Reading a nanobody interface, one substitution at a time

The target is pyridoxal 4-dehydrogenase from Enterobacterales, an enzyme that oxidizes pyridoxal, a form of vitamin B6; the chain used here may be only one domain of it. The binder is a nanobody of 117 residues. Both chains are numbered sequentially, without an antibody numbering scheme.

Target sequence: MSGLLAGKRIVVTGAARGLGRSFAAAVAQAGASVVMCDILAEELQDSAASLREQGAQVEAQVIDLASPQSITAAFSAIAKGGAIDGLVNNRRDGNRCRWQNHDGIRH

Starting design: EVQLVESGGGLVQTGGSLRLSCTASGSISNFLAMGWYRQVPGTQYELVAGITSAGSLDYEDSVKGRFTISRDNAKNTLYLQMNSLKPEDTGMYYCAGLSVRSLEISWGQGTQVTVSS

This is the structural model for those sequences.
């Protein structure tokens, strides 16, 4: 699996802890650059720093899912950083952003 | 979509052991990562243990040294060996996997683990 996502840029939501953090690590290990997204700003930065120490190419983007303005601003910032090749939407209970309907995901 | 089915939950006394299994309807070698999550009803999901296709392991601090994640690609099964169980380990345990092709997450329906004092 190493290198399968080389040159890809993947957004992972819910990435500050738990499954999303583990998936961000796995996506990075496959050669991707990862945009880690979560509302938990401090934990997100800590997790991003930890993955960088392991050699991952990651960036952090805080999103407040209760704010449409925050979602729009975060998505715009992510898109300005380059093409988005995929989305890992880490949600089960509806507390996370739905990314499938936003512009900026490469087709 | 690959379906995941958990089994092996049950009622056990403090200090006991259980082994959870998660059997996939297709090849688990197509997952970039797999893991076990748990939830006490009304709370958020907590990672228990994860394993990547490259073999990297991740454990929640409270389970390190007590739980072991492993997989058997030939049987398309992910395992969680749980030793030295505590009442705090009580919850619904879910298996999840991230498909490398679709970047979609498959979830099982869960298996209940109850640890009595």
């Amino acid at each position: 699996m190493s290198g399968l996502l080389a040159g890809k840029r993947i957004v992972v939501t819910g990435a500050a802890r738990g499954l999303g953090r583990s998936f961000a690590a796995a996506v990075a290990q496959a050669g991707a650059s990862v945009v880690m997204c979560d509302i938990l700003a401090e934990e997100l930065q800590d997790s991003a720093a930890s993955l960088r120490e392991q050699g991952a190419q990651v960036e952090a983007q805080v999103i407040d899912l209760a704010s449409p303005q925050s979602i729009t601003a975060a998505f715009s910032a992510i898109a300005k950083g380059g093409a988005i090749d995929g989305l890992v939407n880490n949600r089960r209970d509806g507390n996370r952003c739905r990314w499938q309907n936003h512009d900026g995901i490469r087709h | 979509e690959v379906q995941l089915v958990e089994s092996g939950g049950g009622l056990v006394q403090t200090g006991g052991s259980l082994r959870l299994s998660c059997t996939a309807s297709g090849s688990i070698s197509n997952f970039l990562a797999m893991g076990w999550y748990r939830q006490v009803p009304g709370t958020q999901y907590e990672l228990v243990a994860g394993i990547t296709s490259a073999g990297s392991l991740d454990y929640e601090d409270s389970v390190k040294g007590r739980f072991t994640i492993s997989r058997d690609n030939a049987k398309n099964t992910l395992y969680l060996q749980m030793n030295s169980l505590k009442p705090e380990d009580t919850g619904m345990y879910y298996c999840a996997g991230l498909s490398v092709r679709s970047l979609e997450i498959s979830w099982g329906q869960g298996t209940q683990v109850t640890v009595s004092s």

The nanobody sits on a largely greasy surface with a charged and polar rim. Its CDR3 supplies much of the core: L98 packs on the target's F23 and V88, L103 on I10, G86 and V88, and I105 on L19, F23, V88 and N90. From CDR1, L32 reaches the target's M1 and V27, while A33 meets F23. CDR2 is more polar: T52 and S56 hydrogen-bond to the target's Q29, and D58 forms a salt bridge with R21. Framework residues Y37, Y45, L47 and W107 cover the edge near the target's L19, G18 and R92.

Everything here is computed, not measured: a structure prediction model supplies the structures, and its scoring of the interface underlies every effect described. Each round changes the working design, meaning the best one so far.

Round 1. Could you kindly advise me whether A54P is predicted to weaken or strengthen the grip of this binder on the target? A54, in CDR2, only brushes the target's Q29.

Prediction: Neither; the grip is essentially unchanged, and the working design stays. P54 still only brushes Q29. The model also loses T52's hydrogen bond to Q29 and D58's salt bridge with R21, so the contacts don't explain why the result is flat.

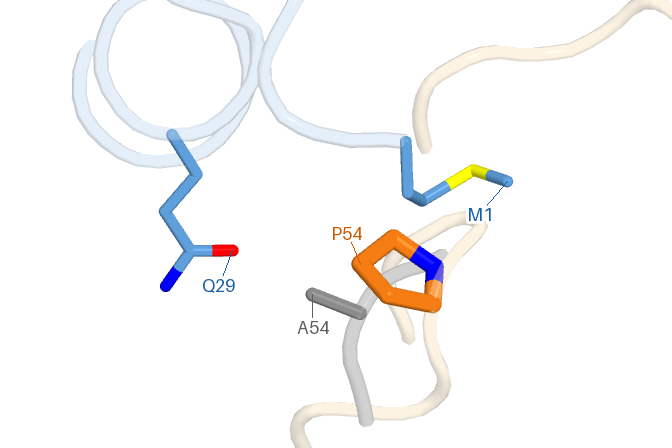
Close-up of A54P, with the old side chain in gray, the new one in orange and the target's M1 and Q29 in blue. Dashes in these pictures mark polar contacts in a single prediction; the text goes by what most predictions agree on, which may be fewer bonds.

Round 2. Does D58S + G97W + V100I improve predicted binding to the target? D58 pairs with the target's R21, G97 in CDR3 lightly touches F23, and V100 packs on M1.

Prediction: No, it makes binding worse, and the working design stays. The model no longer settles on a docked position, so no new contacts can be read. Serine lacks the negative charge that faces R21, which may contribute, but the three substitutions can't be separated.

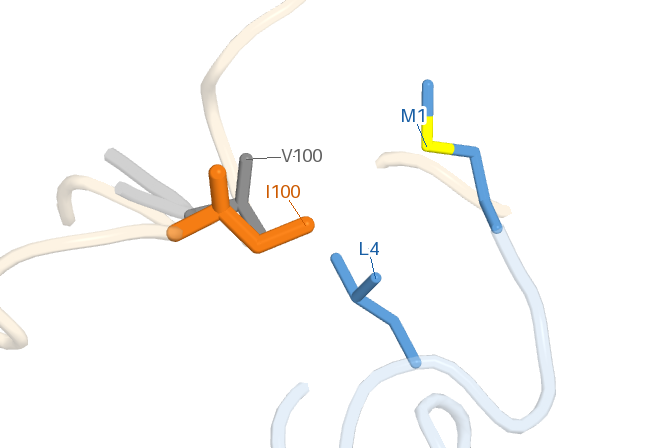
Close-up of V100I, with the target's M1 and L4.

Round 3. Please excuse the basic question, but what does S29L do to predicted affinity for the target? S29 lies in CDR1, at the margin, with only a faint touch on the target's M1.

Prediction: Leaves it alone, so the working design stays. L29 makes the same faint touch. A greasier side chain probably gains little where it has so little target surface to cover.

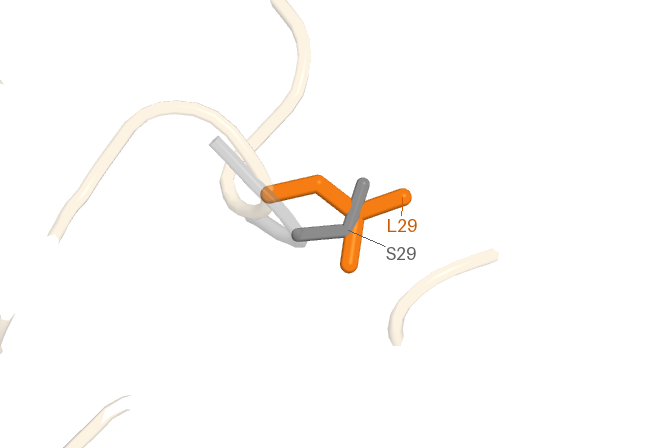
Close-up of S29L, where no target residue is close enough to be drawn.

Round 4. Does G97L + V100L + I105Y reduce the binder's predicted affinity for the target? All three are in CDR3. G97 grazes the target's F23, V100 packs on M1, and I105 packs on L19, F23, V88 and N90.

Prediction: Yes, affinity seems to decrease, and by a lot. The working design stays. The docked position is lost. I105 has the most contacts of the three, and tyrosine is bulkier and more polar, so a poor fit there is one possible reason; the trio hides each share.

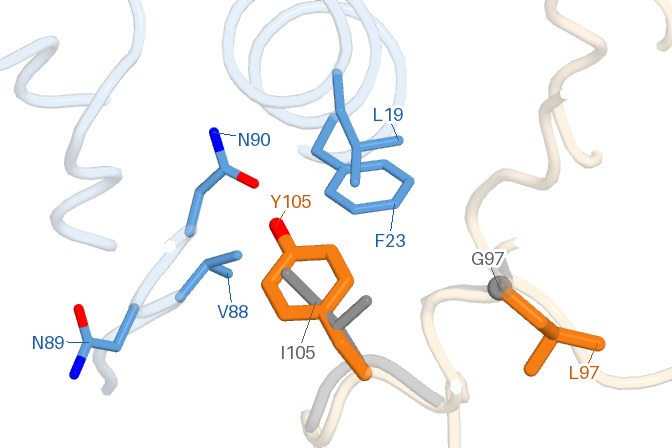
Close-up of I105Y + G97L, laid onto the earlier design's pose, with the target's L19, F23, V88, N89 and N90.

Round 5. Would L32F weaken or strengthen the predicted grip on the target? L32, in CDR1, packs on the target's M1 and V27.

Prediction: Weakens it; the working design stays. The model gives no dependable placement for F32. Phenylalanine is also greasy but larger and flat, so the likely problem is its size or shape rather than its polarity.

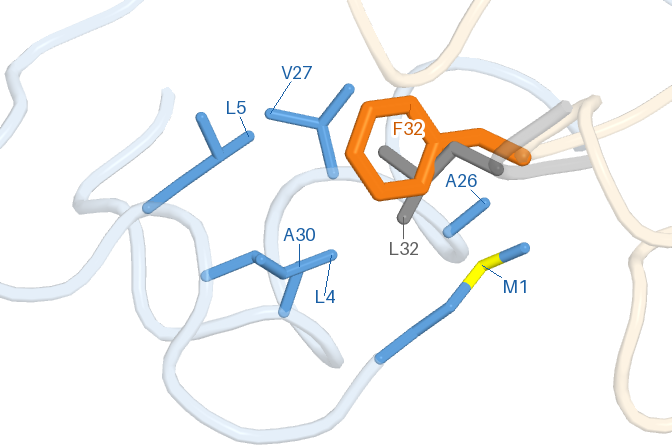
Close-up of L32F, with the target's M1, L4, L5, A26, V27 and A30.

Round 6. Does F31Y + L103H improve predicted binding? F31, in CDR1, lightly touches the target's M1. L103, in CDR3, is buried against I10, G86 and V88.

Prediction: No, it makes binding much worse, and the working design stays. The complex can't be placed with confidence. Histidine is more polar than leucine and probably suits that greasy pocket poorly, though F31Y is changed alongside it.

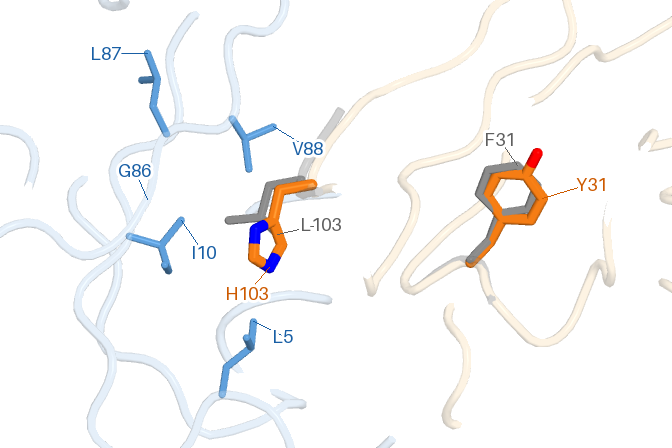
Close-up of L103H + F31Y, laid onto the earlier design's pose, with the target's L5, I10, G86, L87 and V88.

Round 7. What does F31L + T52G + L98I do to predicted affinity for the target? F31 grazes the target's M1, T52 packs on A26 and hydrogen-bonds to Q29, and L98 packs on F23 and V88.

Prediction: Reduces it sharply; the working design stays. Again no reliable docked position emerges. Glycine has no side chain with which to replace T52's packing, a plausible part of the loss, but the round doesn't isolate it.

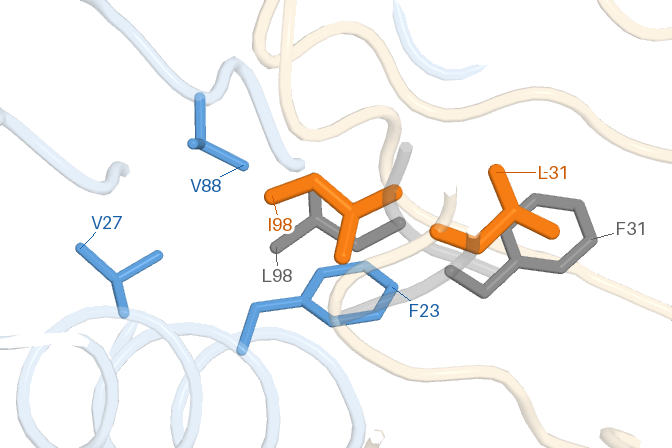
Close-up of L98I + F31L, with the target's F23, V27 and V88.

Round 8. Does L98H reduce the binder's predicted affinity for the target? This substitution comes alone, so any effect belongs to L98, the CDR3 residue packed on the target's F23 and V88.

Prediction: Yes, affinity seems to fall a long way. The working design stays, and the modelled docking falls apart. The likely reason is polarity: histidine is a poor substitute for leucine between greasy neighbors.

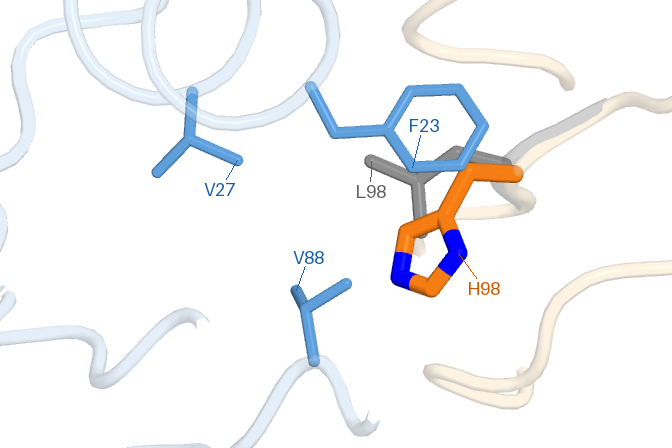
Close-up of L98H, laid onto the earlier design's pose, with the target's F23, V27 and V88.

Round 9. Is A33G predicted to weaken or strengthen the grip on the target? A33, in CDR1, packs on the target's F23.

Prediction: Strengthens it, and A33G joins the working design. G33 now makes only light contact with F23 and A26, while the binder's A54 comes to pack on Q29. Losing a side chain rarely adds contact by itself; the smaller residue may relieve crowding beside F23.

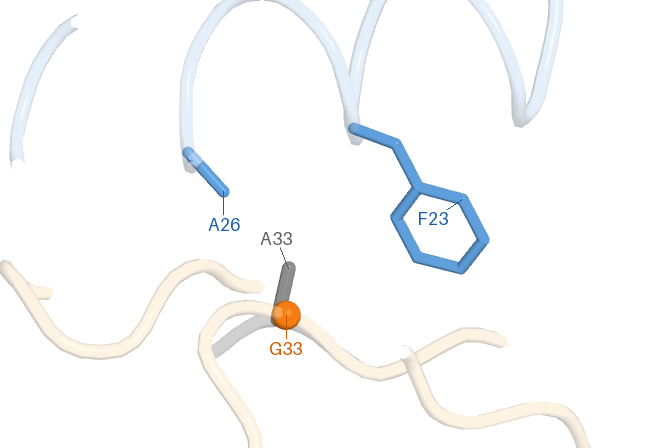
Close-up of A33G, with the target's F23 and A26.

Round 10. Does N30M + A54N + L103V improve predicted binding? N30, in CDR1, just reaches the target's M1. A54 now packs on Q29, and L103 still fills the space by I10, G86 and V88.

Prediction: No, it makes binding far worse, and the working design stays. No trustworthy pose remains. Valine is greasy but shorter than leucine, so it may underfill the pocket; with three changes at once, that is only a possibility.

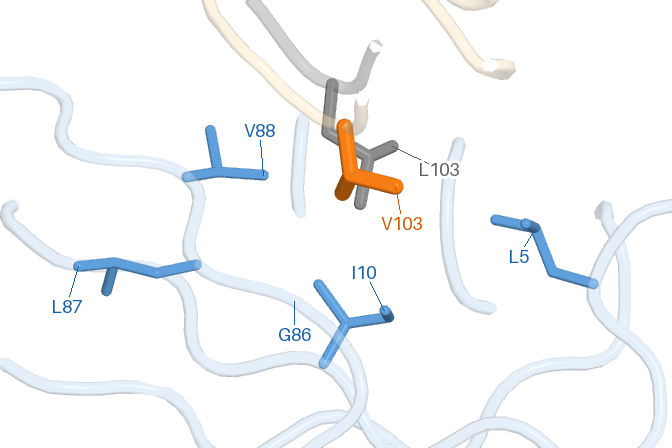
Close-up of L103V, with the target's L5, I10, G86, L87 and V88.

Round 11. What does G35T + S53L + D58E do to predicted affinity for the target? G35, at the end of CDR1, has no steady target contact. In CDR2, S53 packs on the target's M1 and D58 holds R21.

Prediction: Raises it, and all three enter the working design. T35 packs on L19 and F23, L53 stays on M1, and E58 keeps the salt bridge with R21 while adding a hydrogen bond to S22. Contacts from L32 and V100 to M1, and from A54 to Q29, disappear. Glutamate keeps the negative charge on a longer side chain, which may help, but the credit is shared.

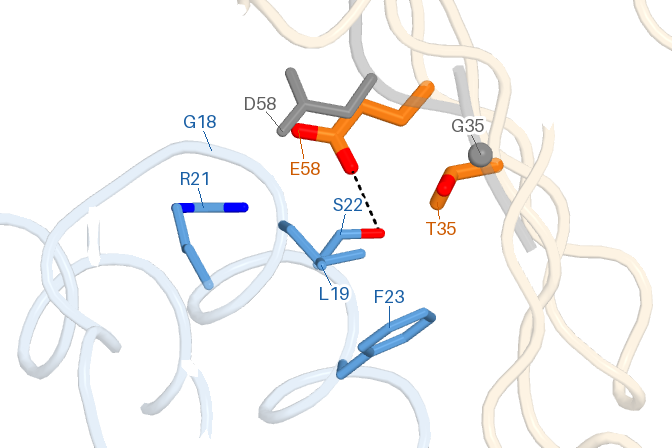
Close-up of D58E + G35T, with the target's G18, L19, R21, S22 and F23.

Round 12. Does S99R + V100A reduce the binder's predicted affinity for the target? Both are in CDR3. S99 has no steady target contact, and V100 now packs on the target's L4 and L5.

Prediction: No, affinity seems to increase, and both substitutions are carried forward. Yet R99 also lacks a steady contact, and A100 only skims L4 and L5. The contacts don't explain this gain.

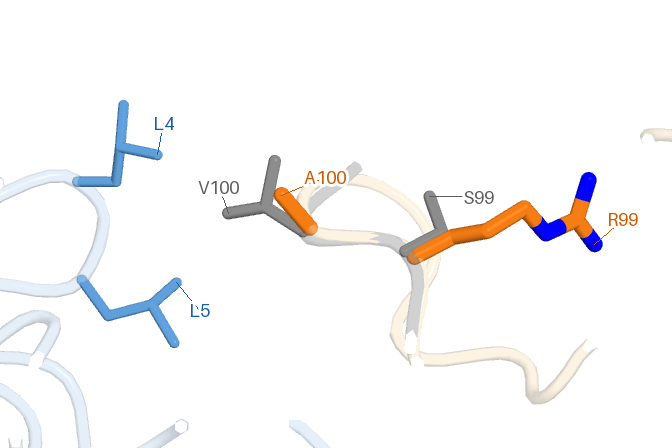
Close-up of V100A + S99R, with the target's L4 and L5.

Round 13. Would L32V + T35E + I105R weaken or strengthen the predicted grip? L32 packs on the target's V27, T35 on L19 and F23, and I105 on F23 and V88.

Prediction: Weakens it severely; the working design stays. The binder shifts. V32 makes only light contacts, E35 still packs on L19 and F23, and R105 hydrogen-bonds to N90 and to the backbone of N89. Those bonds don't rescue the design, perhaps because a charged arginine replaces greasy packing, though three changes are mixed.

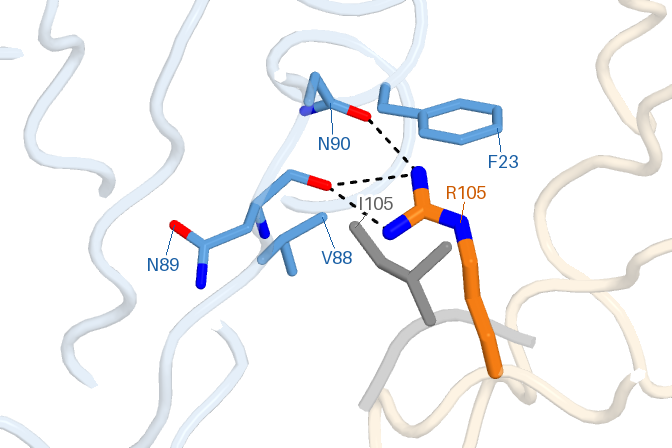
Close-up of I105R, with the target's F23, V88, N89 and N90.

Round 14. Does T35G + R99S improve predicted binding? Both positions return to their starting residues. T35 packs on the target's L19 and F23, while R99 has no steady contact.

Prediction: No, it makes binding worse, so the working design stays. G35 barely meets L19, S99 meets nothing steadily, and the shifted pose loses T52's packing on Q29 and W107's on L19. Missing side-chain packing at 35 is a reasonable suspect, but R99S could contribute.

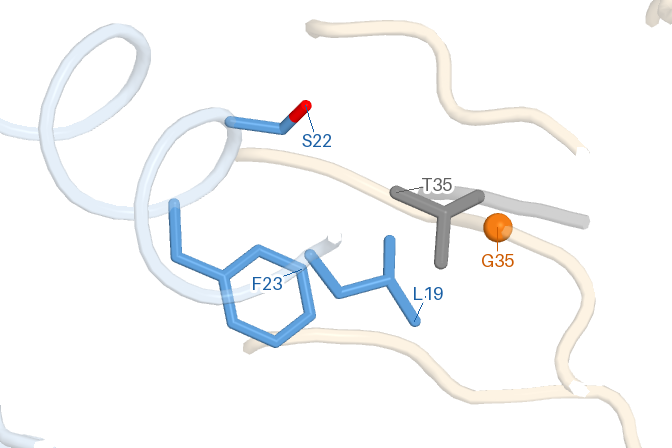
Close-up of T35G, with the target's L19, S22 and F23.

Round 15. What does A54T + L98P do to predicted affinity for the target? A54 is back to a light touch on the target's Q29, and L98 remains packed on F23 and V88.

Prediction: Reduces it greatly; the working design stays. The model finds no convincing docked position. Proline is rigid and smaller than leucine, which may disturb CDR3, but A54T is not ruled out.

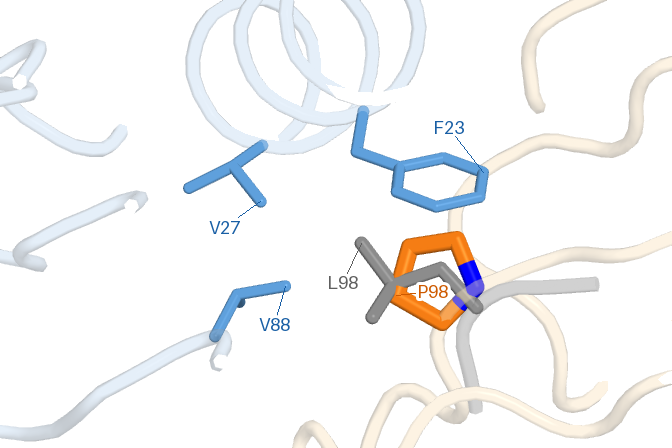
Close-up of L98P, with the target's F23, V27 and V88.

Round 16. Does L53V + A96Q reduce the binder's predicted affinity for the target? L53 has no steady contact in the working design, and A96, in CDR3, lightly touches the target's L19 and F23.

Prediction: Yes, affinity seems to drop heavily, and the working design stays. V53 packs on M1 and Q96 on L19, but the pose shifts: Y45 leaves W99, and W107 trades L19 and R92 for R96. The larger, polar glutamine may push the binder out of place, though L53V shares the round.

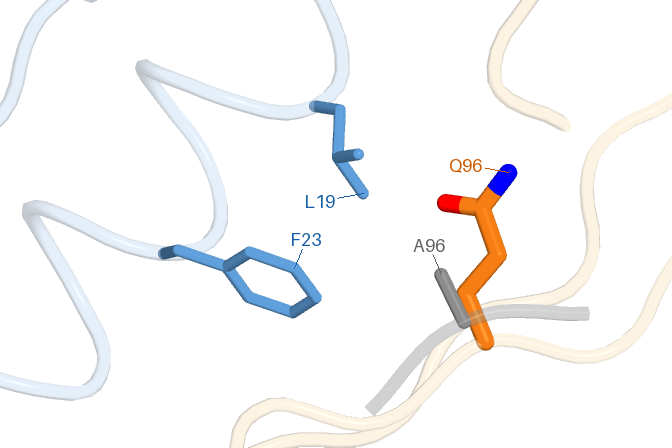
Close-up of A96Q, with the target's L19 and F23.

The best design overall is therefore the one from round 12, carrying A33G + G35T + S53L + D58E + S99R + V100A. It is predicted to be far better than the start.

Final design: EVQLVESGGGLVQTGGSLRLSCTASGSISNFLGMTWYRQVPGTQYELVAGITLAGSLEYEDSVKGRFTISRDNAKNTLYLQMNSLKPEDTGMYYCAGLRARSLEISWGQGTQVTVSS

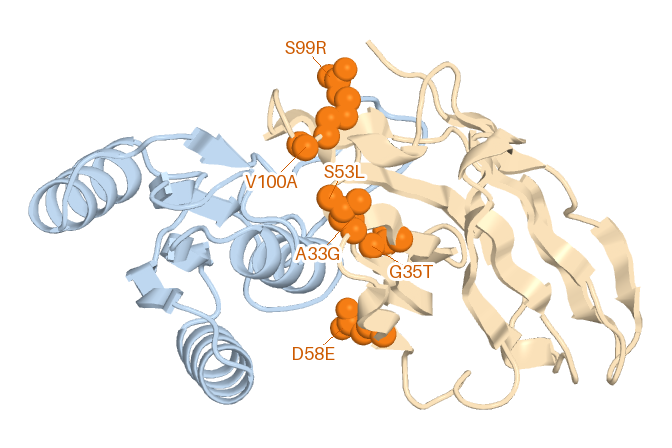
The whole final complex, with the target in pale blue, the binder in pale orange and the side chains that differ from the start as orange spheres.

What does this target want from a binder? The predictions favor a greasy CDR3 core: L98 against the target's F23 and V88, L103 against I10, G86 and V88, and I105 against F23 and V88. Every change tried at these positions accompanies a large loss, though only L98H is tested alone. At 32, leucine is favored over the bulkier phenylalanine, and valine also appears in a losing group.

Near the target's F23, a small residue suits position 33, where glycine alone brings a gain. Threonine at 35 looks useful for packing on L19 and F23, but it is never isolated. At 58, an acid facing R21 is sensible, with glutamate part of a winning group and serine part of a losing one; round 1 cautions that losing the modelled salt bridge need not lower the prediction. T52 and S56 supply polar contacts to Q29, while Y45 and W107 cover the target's R92 and W99 region.

The edge is more forgiving: S29L and A54P change little. The main things to avoid are polar or charged residues in the greasy core and added bulk at 32. The reasons for the gain from S99R + V100A remain open.